# Nanobody design review: a DUF2321 domain-containing protein

The target is a DUF2321 domain-containing protein from an unclassified Selenomonas.

Target sequence: MGYYKNAQVCLNGHATTDDITNTALCSDFCSLCGEKTITACPSCNAPIRGRYHEPTVFCIVNYHPPAYCHHCGNPFPWTQRKLDAAQELVSDMEELSMEEQEKLNKCFPNIIVDTPMTTVSANRVKRYLAKLPDYAGSCLRDIFVDVMSETAKKIIWPS

Starting nanobody, numbered sequentially along the chain: QVQLQESGGGSVQAGGSLRLSCVASGSTLRLYIMDWYRQAPGKQRELVAGIFTSGVARYGDFVKGRFTISRDNAKNTVYLQMDSLKPEDTAVYYCAASSYYSVSDEYDYWGHGTQVTVSS

Backbone model:
């Protein structure tokens, strides 16, 4: 039977290792961004799920840190930081009404993971970006570059 | 579930001030976008002010600097300070909470409303 290893991930979402038993890869700080690393959910202390290990299957898969804790459901710090950055960007969009800003913000959780609302949310983001200067789309893409749903990415930026 | 209770409404003369409070129970407000809406008789409900989870506030154009939204996460409370009130501000004011960080919330939460009446 397979099981999850435990990961170490920095607060910005860069995994130092998807398996903390590989102690040579562990570090107190991220070499990519300098942020400190954690091995457990800050809300409930559950270990951060790392690589899924299947003893009878040889598979090389890139590890992506989970967005939400499997034990308590709360967003991990890197998820919160990305969503907060997007919310800050939206607060500067004077071209959008207050209600439009609210609707746009509500799209972001549904474009960083696949949900039944991902396609609808991605199309809303695309429509709002059409009303905005080009830098808004570039900034939003940069905030979510490593985490955005592939379905959402193709809808918002089809090129 | 989040339960929201507004208070602080009442009657005031034009040019006066009121402070509305919205106290939450059942969950922490820290994870929610908090909004104030209002609805006058025969009108559609309109967004008055909102405060993001980051603490950044935003206001409807008709506010024109007269209102200030704030939140105190330790008291699980959101405030709306309303100054320079006009008869046009007469409405029922509602507090609302919307999840921002979670994909699993099905519904926004609403308070019961508090009446604000501004006489000329």
């Amino acid at each position: 039977m397979g099981y999850y290893k435990n990961a170490q991930v920095c607060l910005n979402g860069h995994a130092t290792t998807d398996d903390i038993t590989n102690t040579a890869l562990c570090s107190d700080f991220c070499s990519l961004c300098g942020e400190k690393t954690i091995t457990a959910c800050p809300s409930c202390n559950a270990p951060i799920r790392g690589r899924y290990h299947e003893p009878t299957v040889f598979c090389i898969v890139n590890y992506h840190p989970p967005a939400y804790c499997h034990h308590c459901g709360n967003p991990f710090p890197w998820t919160q930081r990305k969503l907060d950055a997007a919310q800050e960007l939206v607060s500067d969009m004077e071209e959008l009404s207050m209600e439009e800003q609210e609707k746009l913000n509500k799209c972001f959780p549904n474009i960083i993971v696949d949900t039944p609302m991902t396609t609808v949310s991605a199309n809303r983001v695309k429509r709002y970006l059409a009303k905005l200067p080009d830098y808004a789309g570039s900034c939003l893409r940069d905030i979510f570059v490593d985490v955005m749903s592939e379905t959402a990415k193709k809808i918002i930026w089809p090129s | 579930q989040v339960q929201l209770q507004e208070s602080g409404g009442g009657s005031v003369q034009a040019g006066g001030s009121l402070r509305l409070s919205c106290v939450a129970s059942g969950s922490t407000l820290r994870l929610y976008i908090m909004d104030w809406y209002r609805q006058a008789p025969g009108k559609q409900r309109e967004l008055v002010a909102g405060i993001f989870t980051s603490g950044v506030a935003r206001y409807g154009d008709f506010v024109k600097g007269r209102f200030t939204i704030s939140r105190d996460n330790a008291k699980n409370t959101v405030y709306l300070q309303m100054d320079s009130l006009k008869p046009e501000d007469t409405a029922v004011y509602y507090c609302a909470a919307s999840s921002y960080y979670s994909v699993s919330d099905e519904y926004d939460y609403w308070g019961h409303g508090t009446q604000v009446t501004v006489s000329s």

All structures and outcomes here are computed predictions, not measurements, and real binding may differ.

## Round 1

The binder takes valine in place of Asp35 and phenylalanine in place of Tyr101. Asp35 sits near the target's like-charged Glu102, while Tyr101, in CDR3, hydrogen-bonds to target Asp84 and the Tyr68 backbone. For predicted binding, the pair is very harmful, and the starting design remains the reference. No reliable pose emerges. Losing the tyrosine hydroxyl may matter, but neither mutation is tested alone.

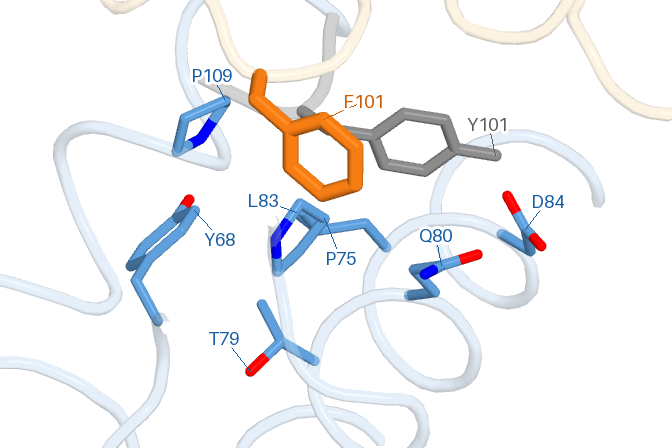
Phe101 overlaid on the earlier pose near target Tyr68 and Asp84, with the old side chain gray, the new one orange and target residues blue. Here and below, any dashes link polar atoms that lie close in one sampled model; a bond that most other predictions lack is treated as absent in the text.

## Round 2

Alanine goes in place of Asp35, and serine in place of Val103, which packs against target Pro109, Val113 and Thr115. The variant's modelled hold is about unchanged, so the reference stays. Ala35 makes no steady contact, and Ser103 hydrogen-bonds to target Asn110. Relieved repulsion and the new bond may offset contacts lost here and at binder Tyr100 and Tyr101.

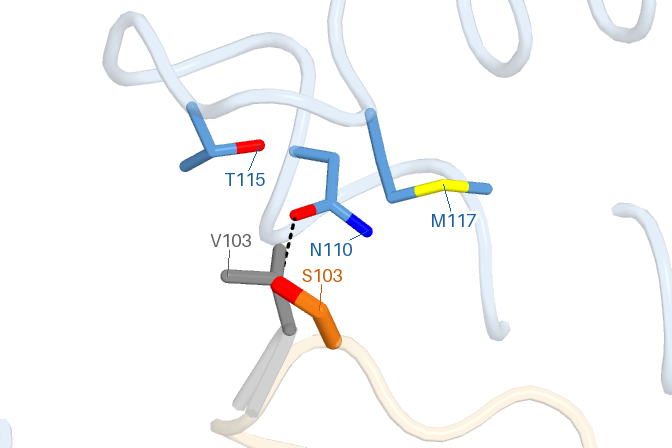
Serine in place of Val103 near target Asn110 and Thr115, with the old binder overlaid on the new pose.

## Round 3

CDR2 takes tyrosine in place of Phe52, which rests on target Gln87. This is predicted to help binding, and the variant becomes the reference. The ring keeps Gln87 and now packs against and hydrogen-bonds to target Asn105, so the added hydroxyl probably bridges the two helices. Nearby, binder Thr53 gains a hydrogen bond to target Asp84, although binder Asp108 loses its salt bridge to target Lys106.

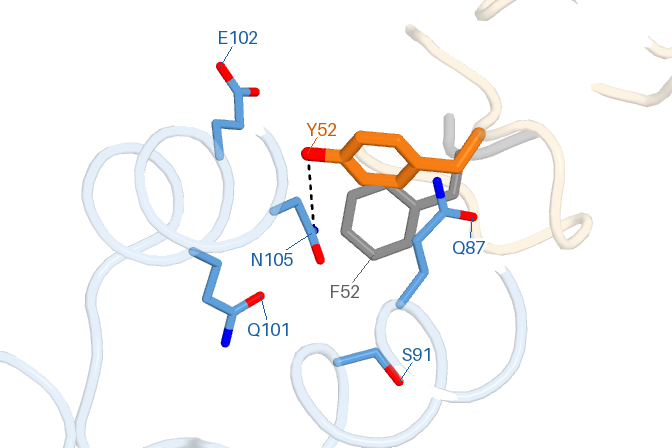
Tyrosine in place of Phe52, with target Gln87 and Asn105.

## Round 4

Tyrosine goes in place of Ser54, a CDR2 residue that lies against target Asp84 and hydrogen-bonds to Gln87 through both backbone and side chain. The prediction is a severe loss of binding, and the reference stands. The model cannot place the variant confidently, perhaps because a large ring cannot reproduce serine's short-range bond.

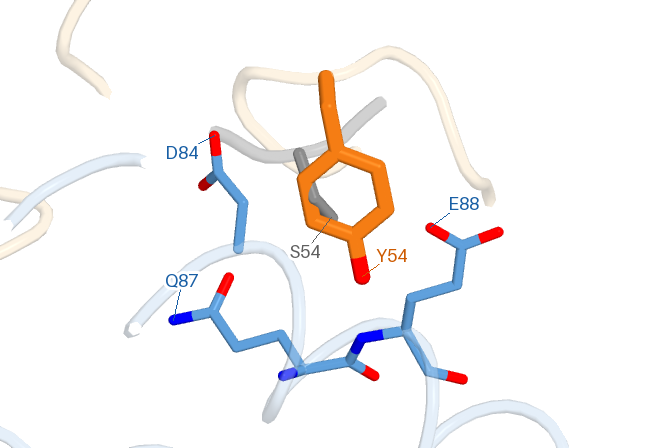
Tyrosine in place of Ser54, with target Asp84, Gln87 and Glu88.

## Round 5

CDR3 takes isoleucine in place of Tyr100, which contacts target Leu83, Gln87, Asn105 and Pro109 and hydrogen-bonds to the Asn105 backbone. The variant is predicted to perform far worse than the reference and is dropped. Ile100 only grazes those residues. A shorter, branched side chain apparently cannot fill the space, and it has no hydroxyl to offer.

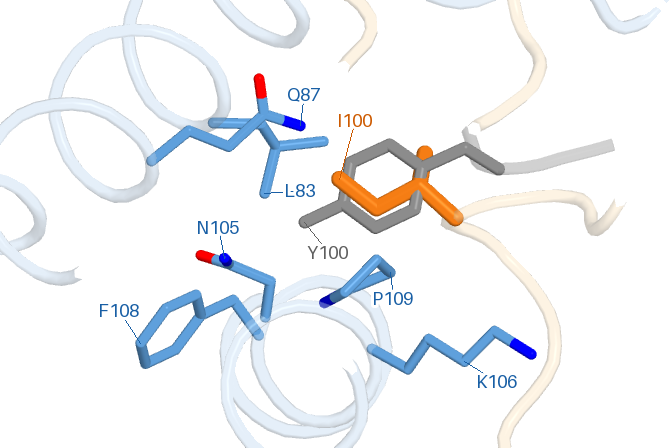
Isoleucine in place of Tyr100, with target Leu83, Gln87, Asn105 and Pro109.

## Round 6

The mutation is phenylalanine in place of Ser54, the binder's contact with target Asp84 and Gln87. For modelled binding it is very harmful, and it is discarded. As with tyrosine, there is no trustworthy pose, which suggests that rings suit this polar spot poorly.

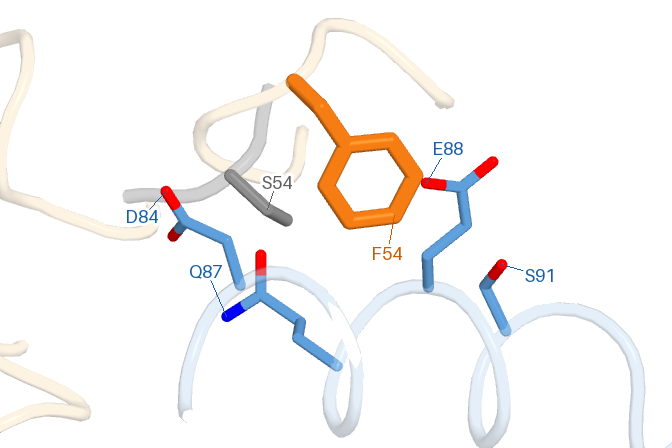
Phenylalanine in place of Ser54, with target Asp84, Gln87 and Glu88.

## Round 7

Valine goes in place of Tyr52, which spans target Gln87 and Asn105. The binder's predicted hold is much weaker, so tyrosine stays. Val52 touches only Gln87, and binder Ser54 loses its side-chain bond to that residue. The ring probably both reaches Asn105 and helps seat CDR2.

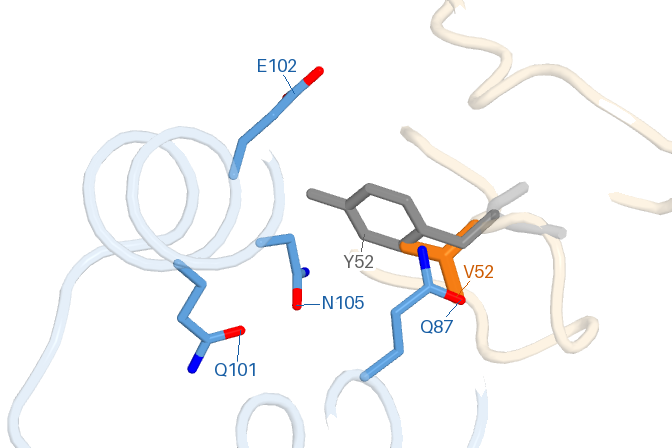
Valine in place of Tyr52, with target Gln87 and Asn105.

## Round 8

CDR3 takes glutamate in place of Ser98 and threonine in place of Ser104, neither of which touches the target steadily. The pair is expected to help binding and enters the reference. Glu98 forms a salt bridge with target Lys106, though it also sits near the like-charged Glu102, while Thr104 makes no steady contact. The bridge is a plausible explanation, but the two mutations are never separated.

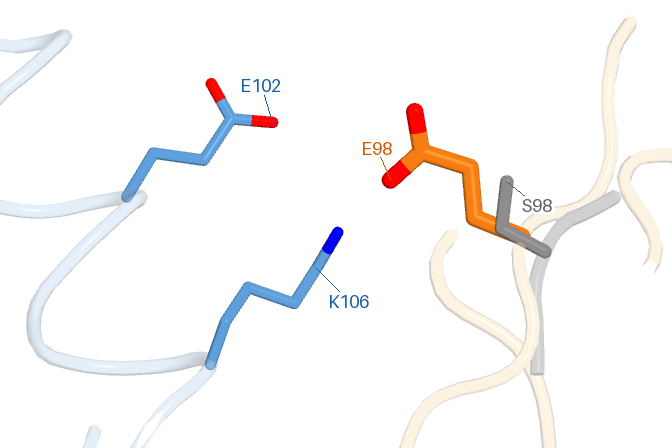
Glutamate in place of Ser98, with target Glu102 and Lys106.

## Round 9

Glutamate goes in place of Tyr100, whose target contacts now also include Lys106. The model points to much poorer binding, and the reference is kept. No dependable pose is found. Even with a lysine nearby, a carboxylate is probably a poor substitute for a ring against target Leu83 and Pro109.

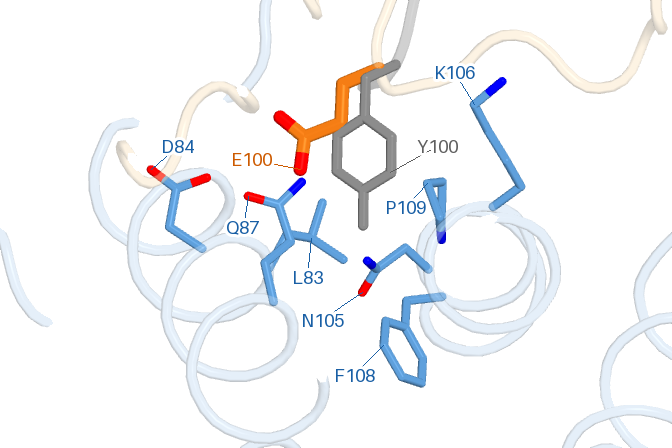
Glu100 overlaid on the earlier pose, with target Leu83, Lys106 and Pro109.

## Round 10

The binder takes asparagine in place of Ser54, which hydrogen-bonds to target Gln87. Its predicted performance falls far below the reference, and the mutation is set aside. The pose is again uncertain. Polarity alone seems insufficient, and serine's particular geometry may be what counts.

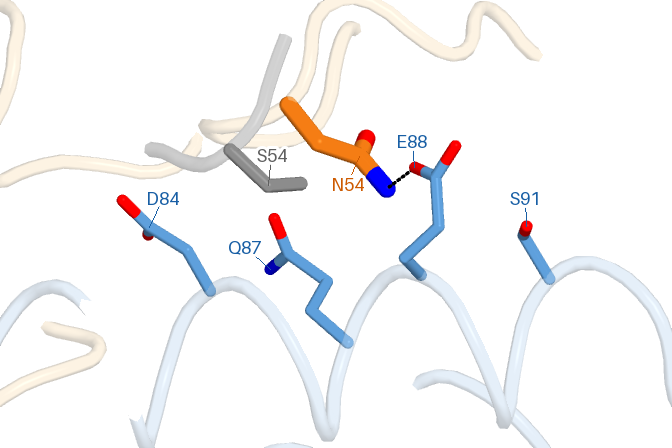
Asparagine in place of Ser54, with target Asp84, Gln87 and Glu88.

## Round 11

Lysine goes in place of Leu31, a CDR1 residue resting on target Pro75, and isoleucine in place of Ser54, beside target Asp84 and Gln87. For predicted binding the pair is harmful, and neither is kept. Lys31 has no steady contact. Ile54 packs against target Asp84, Gln87 and Glu88 and retains the backbone bond to Gln87, but lacks the side-chain bond. Either loss could contribute. The pose survives with isoleucine, so size alone does not explain the earlier results at position 54.

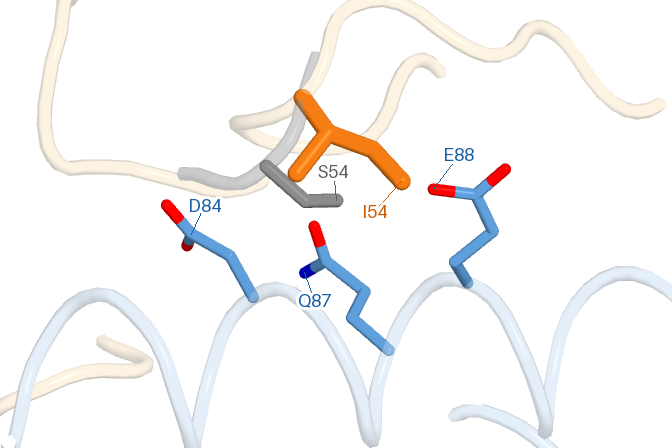
Isoleucine in place of Ser54, with target Asp84, Gln87 and Glu88.

## Round 12

The binder takes glycine in place of Val56, which packs against target Glu88 and Ser91, and phenylalanine in place of Tyr100, which bonds to the target's Asn105 backbone. The computed hold is far weaker, leaving the reference unchanged. The model settles on no convincing pose. The missing hydroxyl, lost valine packing or a looser CDR2 could each be responsible.

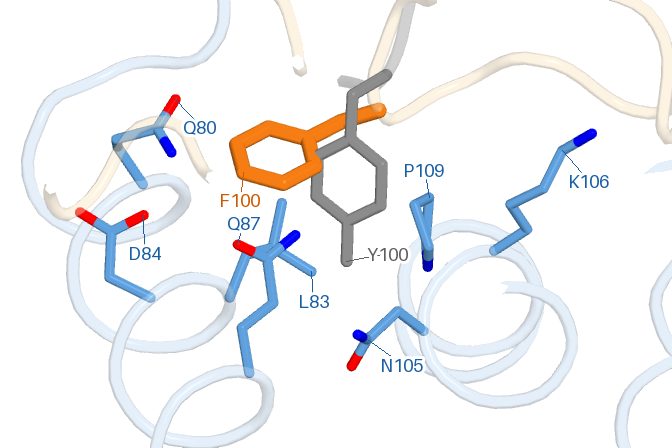
Phenylalanine in place of Tyr100, with target Leu83, Gln87 and Asn105.

## Round 13

Glycine goes in place of Leu31, which leans on target Pro75. This is predicted to hurt binding and is not carried forward. Gly31 makes no steady contact, and binder Val103 loses touch with target Thr115. Nonpolar packing on the proline seems to contribute.

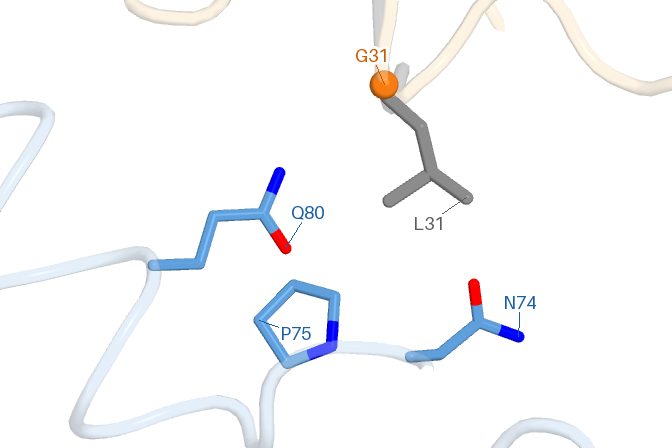
Glycine in place of Leu31, with target Asn74, Pro75 and Gln80.

## Round 14

The mutation is aspartate in place of Ser54, which sits against target Asp84 and Gln87. Binding is expected to suffer badly, so serine stays. No reliable pose results. Repulsion from target Asp84 and Glu88 may add to the cost, but neutral replacements also fare poorly, and the common factor is the loss of serine's short hydroxyl side chain.

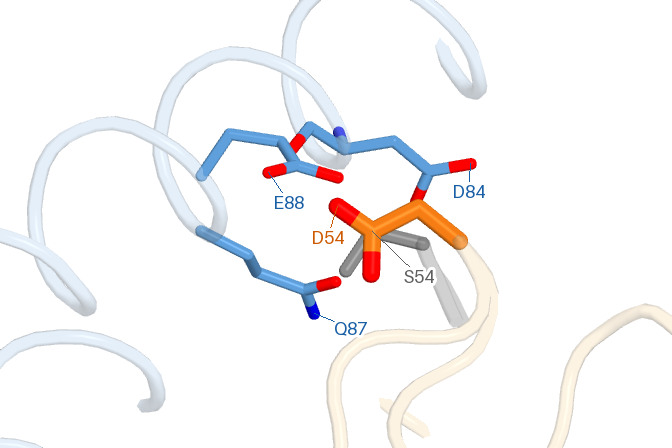
Asp54 overlaid on the earlier pose, with target Asp84, Gln87 and Glu88.

## Round 15

CDR1 takes phenylalanine in place of Leu31, whose one target contact is Pro75. The variant is predicted to outperform the reference and replaces it. Phe31 keeps Pro75 and extends to target Asn74 and Gln80. The broader nonpolar face likely covers more of this patch, consistent with glycine and lysine losing the contact.

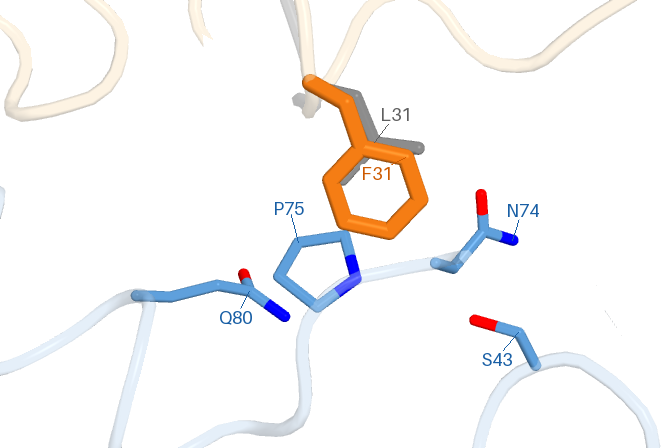
Phenylalanine in place of Leu31, with target Asn74, Pro75 and Gln80.

## Round 16

Asparagine goes in place of Tyr100, which lies among target Leu83, Gln87, Asn105 and Pro109. For predicted binding this is very harmful, and the reference holds. Asn100 hydrogen-bonds to Gln87 but gives up the ring's packing and the Asn105 backbone bond. A new salt bridge from binder Arg30 to target Asp84 apparently cannot compensate.

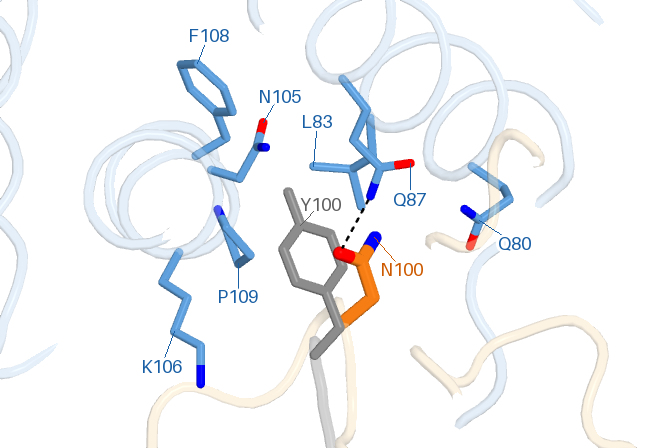
Asparagine in place of Tyr100, with target Leu83, Gln87, Asn105 and Pro109.

## What the target wants

The best design comes from round 15 and carries Phe31, Tyr52, Glu98 and Thr104. It is predicted to bind far better than the start, with a confidently modelled interface.

Final sequence: QVQLQESGGGSVQAGGSLRLSCVASGSTLRFYIMDWYRQAPGKQRELVAGIYTSGVARYGDFVKGRFTISRDNAKNTVYLQMDSLKPEDTAVYYCAAESYYSVTDEYDYWGHGTQVTVSS

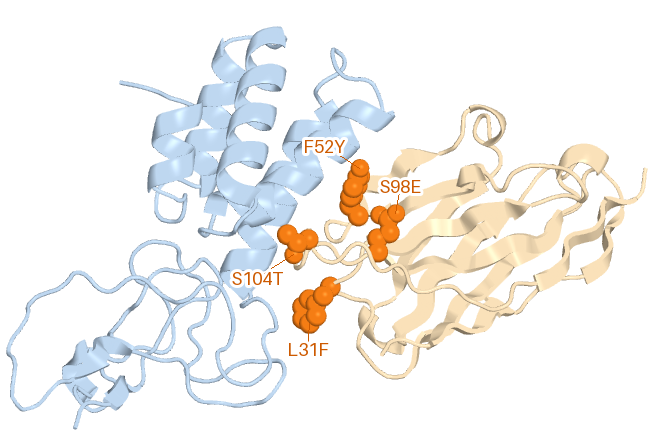
The final complex, with the target pale blue, the binder pale orange and side chains that differ from the start as orange spheres.

The predictions favor a binder built around target Gln87, which binder Tyr52, Thr53, Ser54 and Tyr100 all contact. They favor tyrosine at 100 for its ring packing and backbone hydrogen bond, serine at 54 for its short hydroxyl side chain, and tyrosine at 52 to reach target Asn105. Around that core, they prefer a broad nonpolar residue at 31 against target Pro75. Glutamate at 98, facing target Lys106, is favored in combination with Thr104. Binder Val56 and Tyr101 are prudent to keep, though each is changed only as part of a pair.

The predictions argue against shortening the side chains at 31, 52 or 100, and against aromatic, amide or acidic replacements for Ser54.